Antibody edits against 6,7-dimethyl-8-ribityllumazine synthase

The surface covered by this antibody Fv is a largely helical patch on 6,7-dimethyl-8-ribityllumazine synthase from Candidatus Binataceae. Acidic, basic and nonpolar side chains lie close together there, with loops and part of a strand completing the site. All structures and binding effects described here are predictions from modelled interfaces, and none is measured.

Target sequence: MKIALVVSDYNFDITAAMQERARRHAEALAVEISHVAHVPGVYDMPLMIRHLLKRDDVDGVAIIGAVIKGETLHDELICQVTARVAAELSLQFDKPVGLGVIGPGMTLAQAKARIDNAKNAVDSVVRMIKALKQES

Starting antibody: VH: EVQLVESGGGLVQPGGSLRLSCAASGFTFSDYIMNWVRQAPGKGLEWVSWIFRYGGYTYYADSVKGRFTISRDNAKNSLSLQMNSLRDEDTAVYYCARRNPITAGGAMDVWGQGTTVTVSS VL: DIQMTQSPSSVSASVGDRVTITCRASQGIDAMLAWYQQKPGKAPKFLIYAADRLESGVPSRFSGSGSGTDFTLTISSLQPEDFATYYCLQYLSSPLTFGGGTKVEIK

A model of the two together, with the target as the first chain:
């Protein structure tokens, strides 16, 4: 089982910590992270998700980002569009996409308290890969 | 070979200005957040500033905010630090460092040799 | 701002000794801690990231541990080239902050 990460550079301090939580959880589950792709911001994730889902060595993707209140006028739009497109790509490629994006509407302190969202995104991807295998 | 080479240090009077440069080679410069870190004589390391991959986003230590300006030119693989209104406490060796999200978990993995700034009283 | 308290400030040791250096963060930093070695007149050398991950080419006698607020660098059997000053760095939150350093010197 191999998964990929898509990581936003926006709010890099937080997303770097989230990436480390994701890596540690994948190791605890004995799951390889075959690719880590960095994108400028959360809005830039859909194209990279699609490129990674096309790969035979990627069984699922976890996305990692943070959208902090007051940093952009479009924070709700960014999160909603990204989540919707991630779900559509998941259905298109028949592979899970885990949502590890903090926001919208978070303060910096609230975002730091939710770094575990990256762990949960990896966990969801792994559980979905296993569940889909059992039903095939 | 991955390299960072600082230049532009020297002797300056209090209230004066200097511009430091850091030349990068051996890696795709525009993929990395770049940092300045300084070390006063006989003292520990102090983080000064970072600049985001594309420019536009910066962060400064409170001790330099409003006086120092970090910038980058990705076409020239160059990082700069404009230092204005210099004080005695700004006397230090100034290092540039890259922050590596891919193979170093977001830590600063490559440092230059440093350039010395002396602010005489 | 996150304060990093590093101890001891210095340690005298002999070749072959086990050396332990600690860093304490004023608030939780998860595992976002790096260790650096610095010799006089040289730039810091990157040793450990994510609290316990050795950088490529770093000798296995170096190890790191901890998460949250309490972190340790251990040198299991000190070698002549290990006499240096060691710094921790938290990189969870800007401003990035270093510990005050630990000088490891010959007994």
């Amino acid at each position: 089982m191999k998964i990929a990460l898509v990581v936003s550079d926006y709010n890099f301090d937080i997303t770097a910590a989230m990436q480390e939580r994701a890596r540690r959880h994948a190791e605890a589950l004995a799951v390889e992270i075959s690719h880590v792709a960095h994108v400028p911001g959360v809005y830039d994730m859909p194209l990279m998700i699609r490129h990674l889902l096309k790969r035979d060595d990627v069984d699922g993707v976890a996305i990692i980002g943070a959208v902090i209140k007051g940093e952009t006028l479009h924070d709700e739009l960014i999160c909603q569009v990204t989540a919707r497109v991630a779900a559509e790509l998941s259905l298109q490629f028949d592979k899970p996409v885990g949502l590890g994006v903090i926001g919208p509407g978070m303060t910096l302190a609230q975002a730091k308290a939710r770094i575990d969202n990256a762990k949960n995104a990896v966990d969801s991807v792994v559980r979905m890969i296993k569940a889909l295998k059992q039903e095939s | 070979e991955v390299q960072l080479v600082e230049s532009g240090g020297g002797l300056v009077q209090p209230g004066g200005s200097l511009r430091l440069s850091c030349a990068a080679s051996g890696f795709t410069f525009s993929d990395y957040i770049m940092n300045w870190v300084r070390q006063a004589p006989g003292k520990g390391l102090e983080w000064v500033s970072w600049i985001f991959r594309y420019g536009g986003y910066t962060y400064y230590a409170d001790s330099v905010k409003g006086r120092f300006t970090i910038s980058r030119d990705n076409a020239k693989n160059s990082l700069s630090l404009q230092m204005n209104s210099l004080r005695d406490e700004d006397t230090a060796v100034y290092y540039c460092a890259r922050r590596n999200p891919i193979t170093a978990g977001g830590a600063m993995d490559v440092w230059g040799q440093g350039t010395t700034v002396t602010v005489s009283s | 701002d996150i304060q990093m308290t590093q101890s001891p400030s210095s340690v005298s040791a002999s070749v072959g000794d086990r050396v332990t250096i600690t860093c304490r963060a004023s608030q939780g930093i998860d595992a976002m801690l790096a260790w650096y070695q610095q010799k006089p007149g040289k730039a810091p050398k990157f040793l450990i990231y994510a609290a316990d991950r050795l950088e490529s080419g770093v000798p296995s006698r170096f190890s790191g541990s901890g998460s949250g607020t309490d972190f340790t660098l251990t040198i299991s059997s000190l070698q002549p080239e290990d006499f240096a000053t060691y710094y921790c760095l938290q990189y969870l939150s800007s401003p990035l902050t270093f510990g005050g350093g630990t000088k490891v010197e010959i007994k």

Antibody residues carry H: for the heavy chain or L: for the light chain, and target residues have no prefix. Numbering runs sequentially along each chain, without an antibody numbering scheme. Each candidate is made from, and compared with, the best design so far, called the reference.

In CDR-H2, H:Arg53 rests against the target's Asp9 and forms a salt bridge with it. Does lysine in place of H:Arg53 strengthen or weaken the complex?

It is predicted to strengthen it, and this candidate becomes the reference. Lysine keeps the positive charge, the packing and the salt bridge to Asp9, so the contacts do not explain the gain.

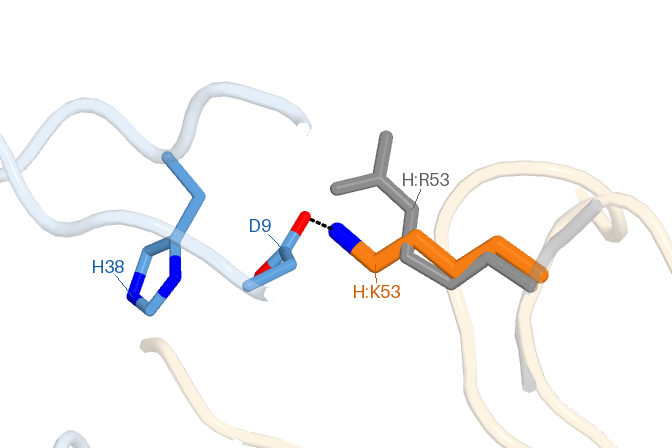
Lysine (orange) in place of H:Arg53 (gray), with target residues Asp9 and His38 in blue. Only one of the repeated predictions is pictured each time, with dashes for its possible hydrogen bonds; some don't hold up in repeat predictions, and the text doesn't count them.

In CDR-L2, L:Arg53 forms salt bridges with Glu20 and Glu27 and lies against Glu20 and Arg23, close to the positive charges of Arg23 and Arg24. Does serine in place of L:Arg53 make the antibody less effective at binding?

Yes, far less effective in the prediction, and the reference stands. Serine makes a hydrogen bond to Arg23 but loses both salt bridges, which probably outweighs any relief from charge repulsion.

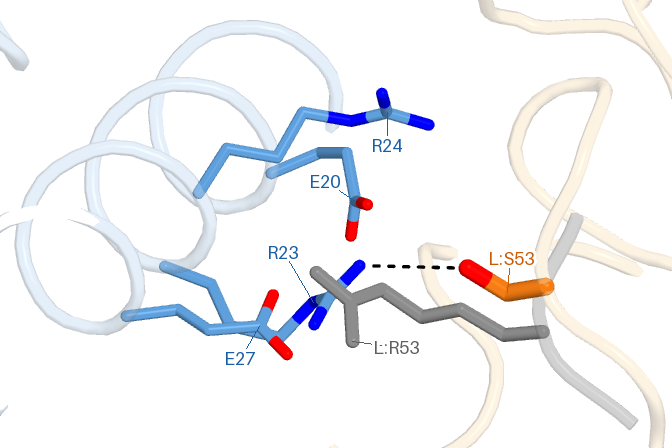
Serine in place of L:Arg53, with Glu20, Arg23, Arg24 and Glu27.

In CDR-H3, H:Arg99 leans on the ring of Phe12 and pairs its charge with Asp13. Does valine in place of H:Arg99 leave binding better or worse than in the reference?

Predicted binding is far worse, so arginine stays. No reliable bound arrangement emerges, leaving the new contacts unknown. Valine cannot form a salt bridge and may be too short to cover Phe12.

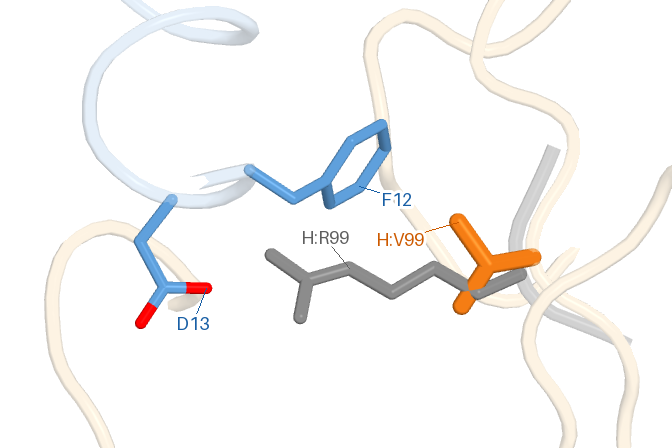
Valine in place of H:Arg99, laid onto the earlier design's pose, with Phe12 and Asp13.

L:Asp30, in CDR-L1, makes a salt bridge with Arg21 on a target helix. Would you expect isoleucine in place of L:Asp30 to push affinity up or down?

Down, by a large computed margin, and the edit is dropped. The antibody cannot be placed on the target with confidence. A likely cause is that Arg21 is offered a hydrocarbon where it had an opposite charge.

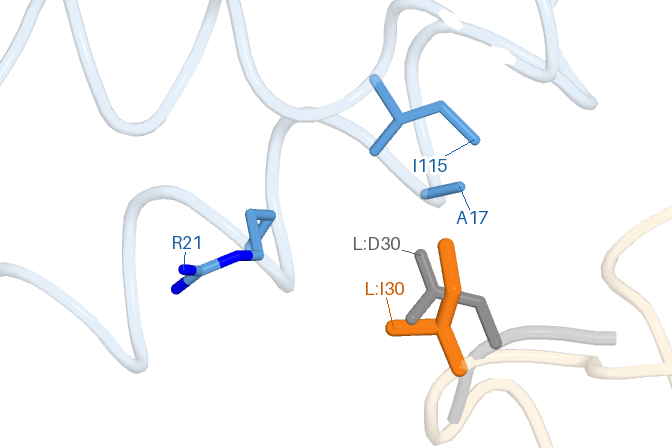
Isoleucine in place of L:Asp30, with Ala17, Arg21 and Ile115.

H:Arg99 has an aromatic partner in Phe12 as well as an acidic one in Asp13. Does phenylalanine in place of H:Arg99 bring a gain in affinity?

No, predicted affinity falls steeply, and the reference is unchanged. The modelled complex is too uncertain to show contacts. Two aromatic rings can pack well together, but that possibility does not seem to make up for the missing charge beside Asp13.

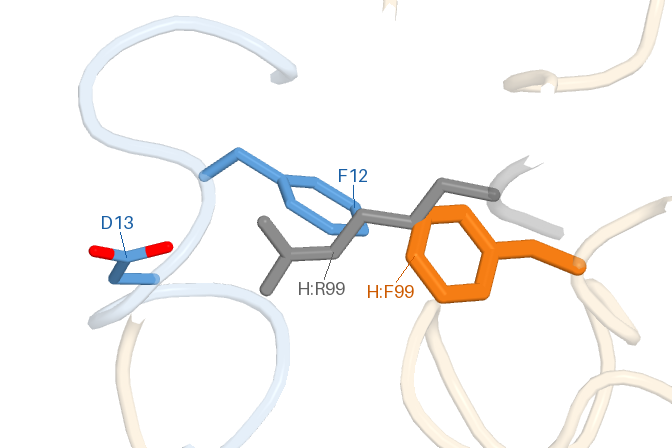
Phenylalanine in place of H:Arg99, with Phe12 and Asp13.

L:Arg53 bridges to Glu20 and Glu27 while lying alongside Arg23. How is binding affected by glutamine in place of L:Arg53?

Negatively, according to the prediction, so arginine is kept. Glutamine still rests against Arg23 but forms neither salt bridge. Its greater length may explain why it costs less than serine, while both results suggest that the positive charge matters.

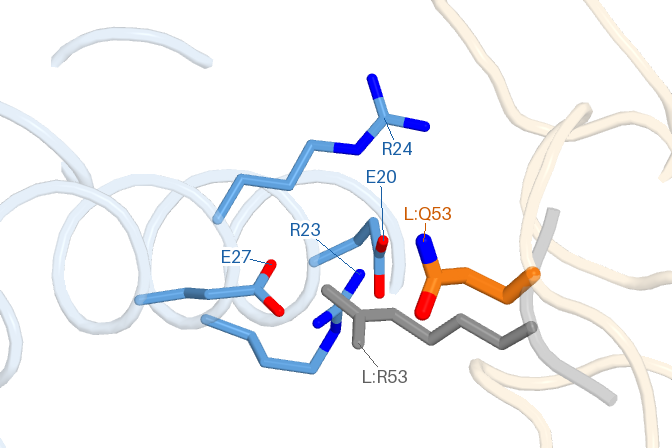
Glutamine in place of L:Arg53, with Glu20, Arg23, Arg24 and Glu27.

In CDR-L3, L:Ser94 holds Asp13 through both backbone and side-chain hydrogen bonds. Does proline in place of L:Ser94 strengthen or weaken the complex?

It greatly weakens the modelled complex and is not carried forward. The binding geometry is unresolved. Proline has neither a hydroxyl nor a backbone amide hydrogen to donate, so it probably forfeits the bonds to Asp13, and its rigid ring may also reshape the loop.

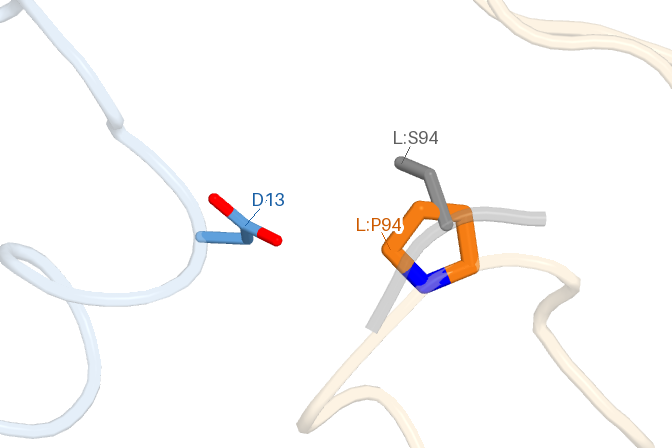
Proline in place of L:Ser94, with Asp13.

L:Met32, in CDR-L1, lies over Ala16 and Ala17, a small nonpolar spot on the helix. Does leucine in place of L:Met32 make the antibody less effective at binding?

Yes, it is predicted to be much less effective, and methionine remains. There is no dependable pose to inspect. Leucine is also hydrophobic and similar in size, so shape is the likely issue: its branched side chain may not settle where flexible methionine can.

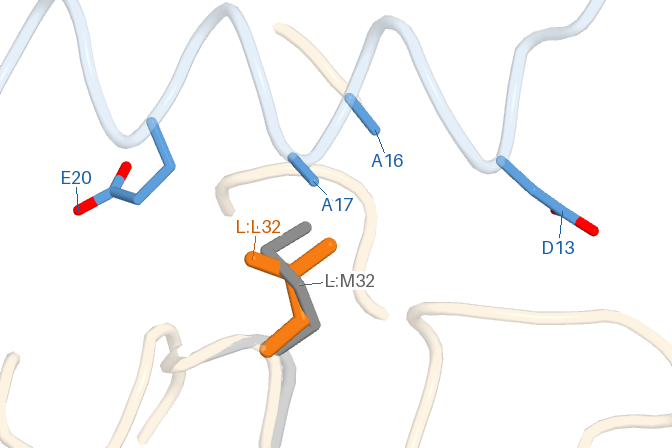
Leucine in place of L:Met32, with Asp13, Ala16, Ala17 and Glu20.

In CDR-H3, H:Pro101 touches Phe12 and His38 and has a backbone hydrogen bond to Gln19. Does phenylalanine in place of H:Pro101 leave binding better or worse?

Neither; computed binding looks about equal, and the reference keeps proline. The new ring meets Phe12 and Ala16, giving up His38 and Gln19. Elsewhere, L:Arg53 loses its salt bridge to Glu20 but also its unfavorable closeness to Arg24. These gains and losses may roughly cancel.

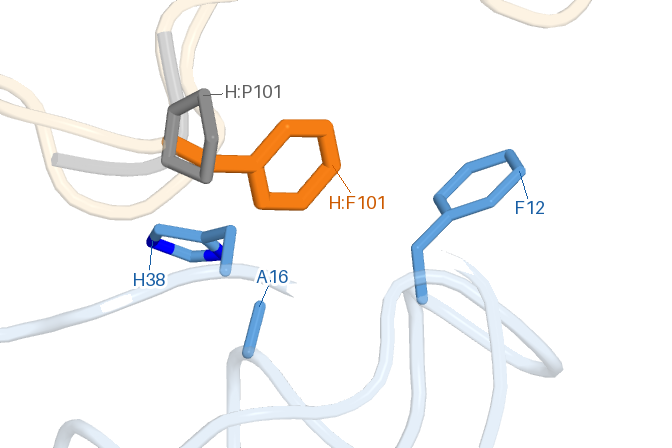
Phenylalanine in place of H:Pro101, with Phe12, Ala16 and His38.

L:Ser93, in CDR-L3, is hydrogen bonded to Lys112. Would you expect histidine in place of L:Ser93 to push affinity up or down?

In neither direction, the prediction suggests, so serine stays. Histidine preserves the hydrogen bond and adds packing against Lys112, while H:Ile102 comes into contact with His38. The extra contacts bring no clear benefit, perhaps because a hydrogen-bonding partner is all that Lys112 needs here.

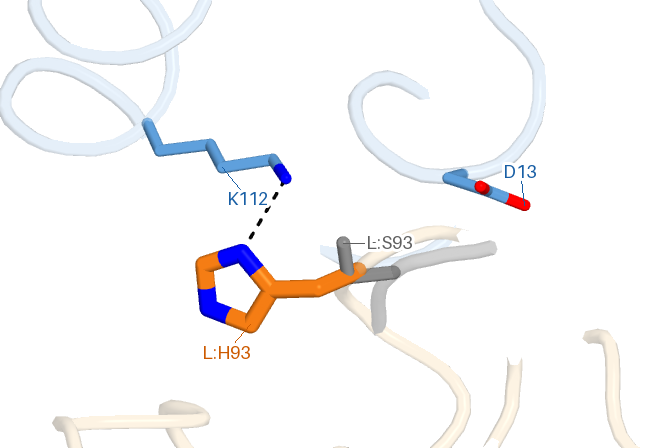
Histidine in place of L:Ser93, with Asp13 and Lys112.

L:Met32 covers the small side chains of Ala16 and Ala17. Does phenylalanine in place of L:Met32 bring a gain in affinity?

No, it sharply reduces predicted affinity and is set aside. No convincing bound pose is found. A rigid ring may crowd the helix, and together with the leucine result this suggests that hydrophobicity alone is not enough at this position.

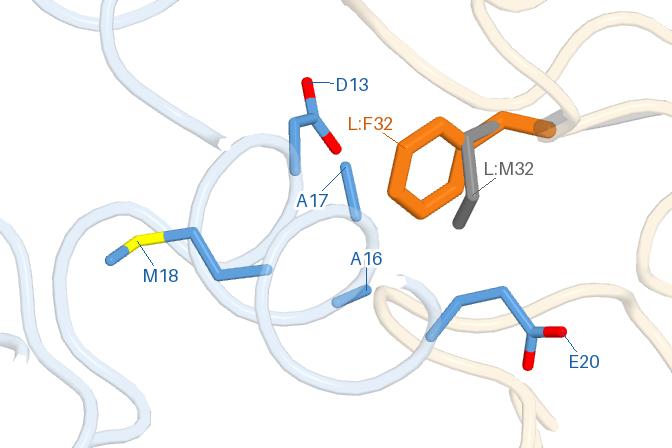
Phenylalanine in place of L:Met32, laid onto the earlier design's pose, with Asp13, Ala16, Ala17, Met18 and Glu20.

In CDR-L1, L:Ala31 only grazes Arg24. How is binding affected by tyrosine in place of L:Ala31?

Positively, in the prediction, and this candidate, which also carries H:Lys53, becomes the reference. Tyrosine lies against both Arg21 and Arg24. An aromatic ring suits arginine's long stem and flat charged end, so the gain probably comes from covering surface that alanine leaves open.

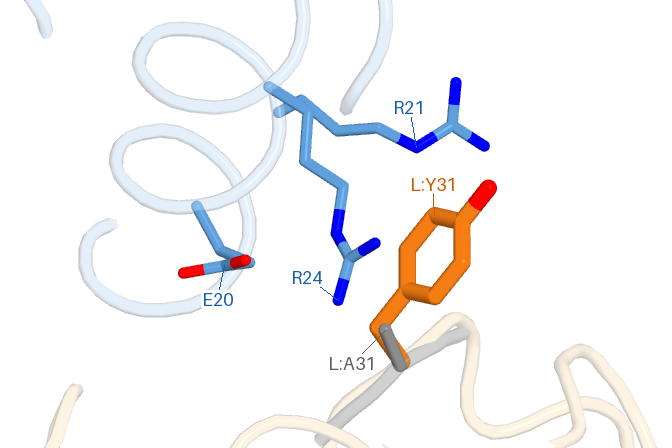
Tyrosine in place of L:Ala31, with Glu20, Arg21 and Arg24.

H:Gly105, in CDR-H3, makes only marginal contact with Ala16. Does serine in place of H:Gly105 strengthen or weaken the complex?

It does neither to any clear degree in the model, and glycine is retained. Serine adds a hydrogen bond to Glu20. That bond may do little more than repay the cost of taking water away from the polar groups involved.

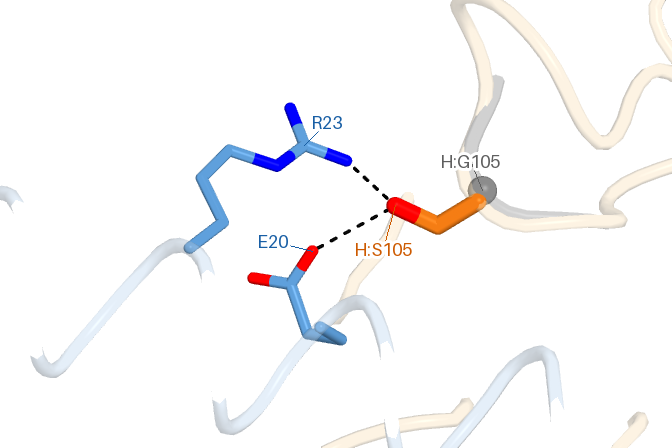
Serine in place of H:Gly105, with Glu20 and Arg23.

In the current reference, H:Arg99 still contacts Phe12 and forms its salt bridge with Asp13. Does isoleucine in place of H:Arg99 make the antibody less effective at binding?

Yes, it is expected to bind less well, so the reference holds. Isoleucine makes no consistent contact with the target, and L:Ser94 also loses a hydrogen bond to Asp13. As with valine and phenylalanine, the missing charge is a likely cause, and arginine may also help position Asp13 for the light chain.

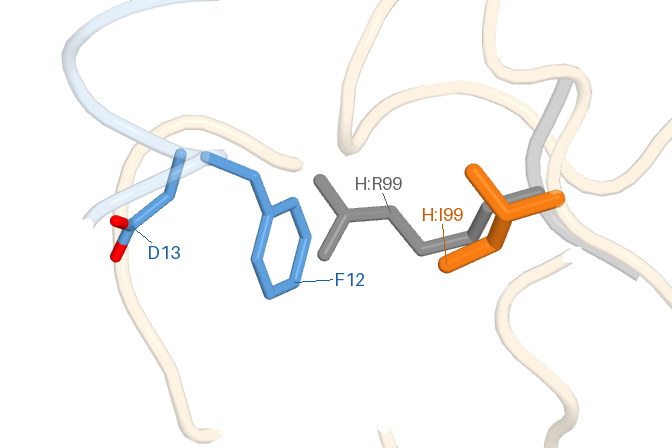
Isoleucine in place of H:Arg99, with Phe12 and Asp13.

In CDR-L3, L:Leu92 lightly brushes Asp13, Ala17, Lys112 and Ile115. Does histidine in place of L:Leu92 leave binding better or worse than in the reference?

Worse, as computed, and leucine stays. Histidine settles against Lys112 and the neighboring contacts shift: L:Asp30 now touches Ile115, while L:Tyr31 gains Glu20 but loses Arg21. The more polar ring may fit this spot less well and disturb the tyrosine's packing.

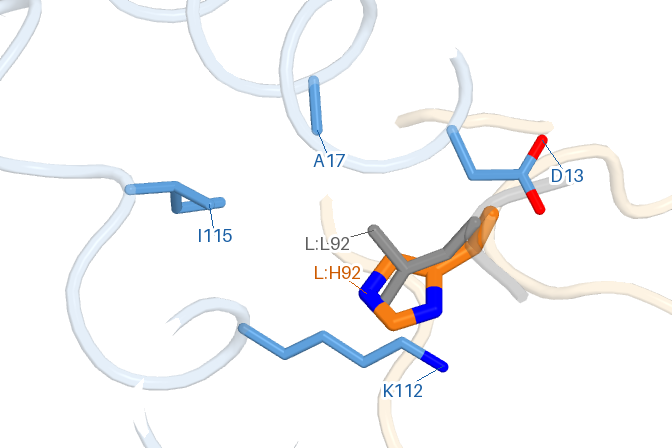
Histidine in place of L:Leu92, with Asp13, Ala17, Lys112 and Ile115.

The best design overall carries lysine in place of H:Arg53 and tyrosine in place of L:Ala31. It is predicted to bind far better than the starting antibody, although confidence in its modelled interface is only moderate.

Final antibody: VH: EVQLVESGGGLVQPGGSLRLSCAASGFTFSDYIMNWVRQAPGKGLEWVSWIFKYGGYTYYADSVKGRFTISRDNAKNSLSLQMNSLRDEDTAVYYCARRNPITAGGAMDVWGQGTTVTVSS VL: DIQMTQSPSSVSASVGDRVTITCRASQGIDYMLAWYQQKPGKAPKFLIYAADRLESGVPSRFSGSGSGTDFTLTISSLQPEDFATYYCLQYLSSPLTFGGGTKVEIK

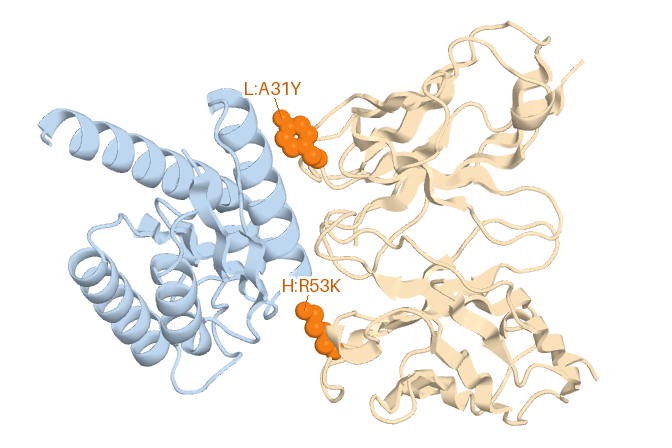
The whole final complex, with the target in pale blue, the antibody in pale orange and the side chains that differ from the start as orange spheres.

Against this target, the predictions favor matching its charged residues with opposite charges: H:Arg99 for Asp13, L:Asp30 for Arg21, and L:Arg53 for Glu20 and Glu27. At Asp9 they prefer H:Lys53 to arginine. They also favor a hydrogen-bond donor such as L:Ser94 beside Asp13, flexible L:Met32 over Ala16 and Ala17, aromatic L:Tyr31 across Arg21 and Arg24, and nonpolar L:Leu92 over histidine. Further contacts, untested by any edit, join H:Ile33 to Phe12, H:Phe52 to Asp9, H:Tyr54 to Pro40, and L:Ala50 and L:Asp52 to Arg24.

H:Pro101, H:Gly105 and L:Ser93 each tolerate the replacement tried, with no predicted reward for the new contacts. The edits to avoid, on these predictions, are neutral replacements for H:Arg99, L:Asp30 or L:Arg53, proline in place of L:Ser94, and a branched or aromatic side chain in place of L:Met32.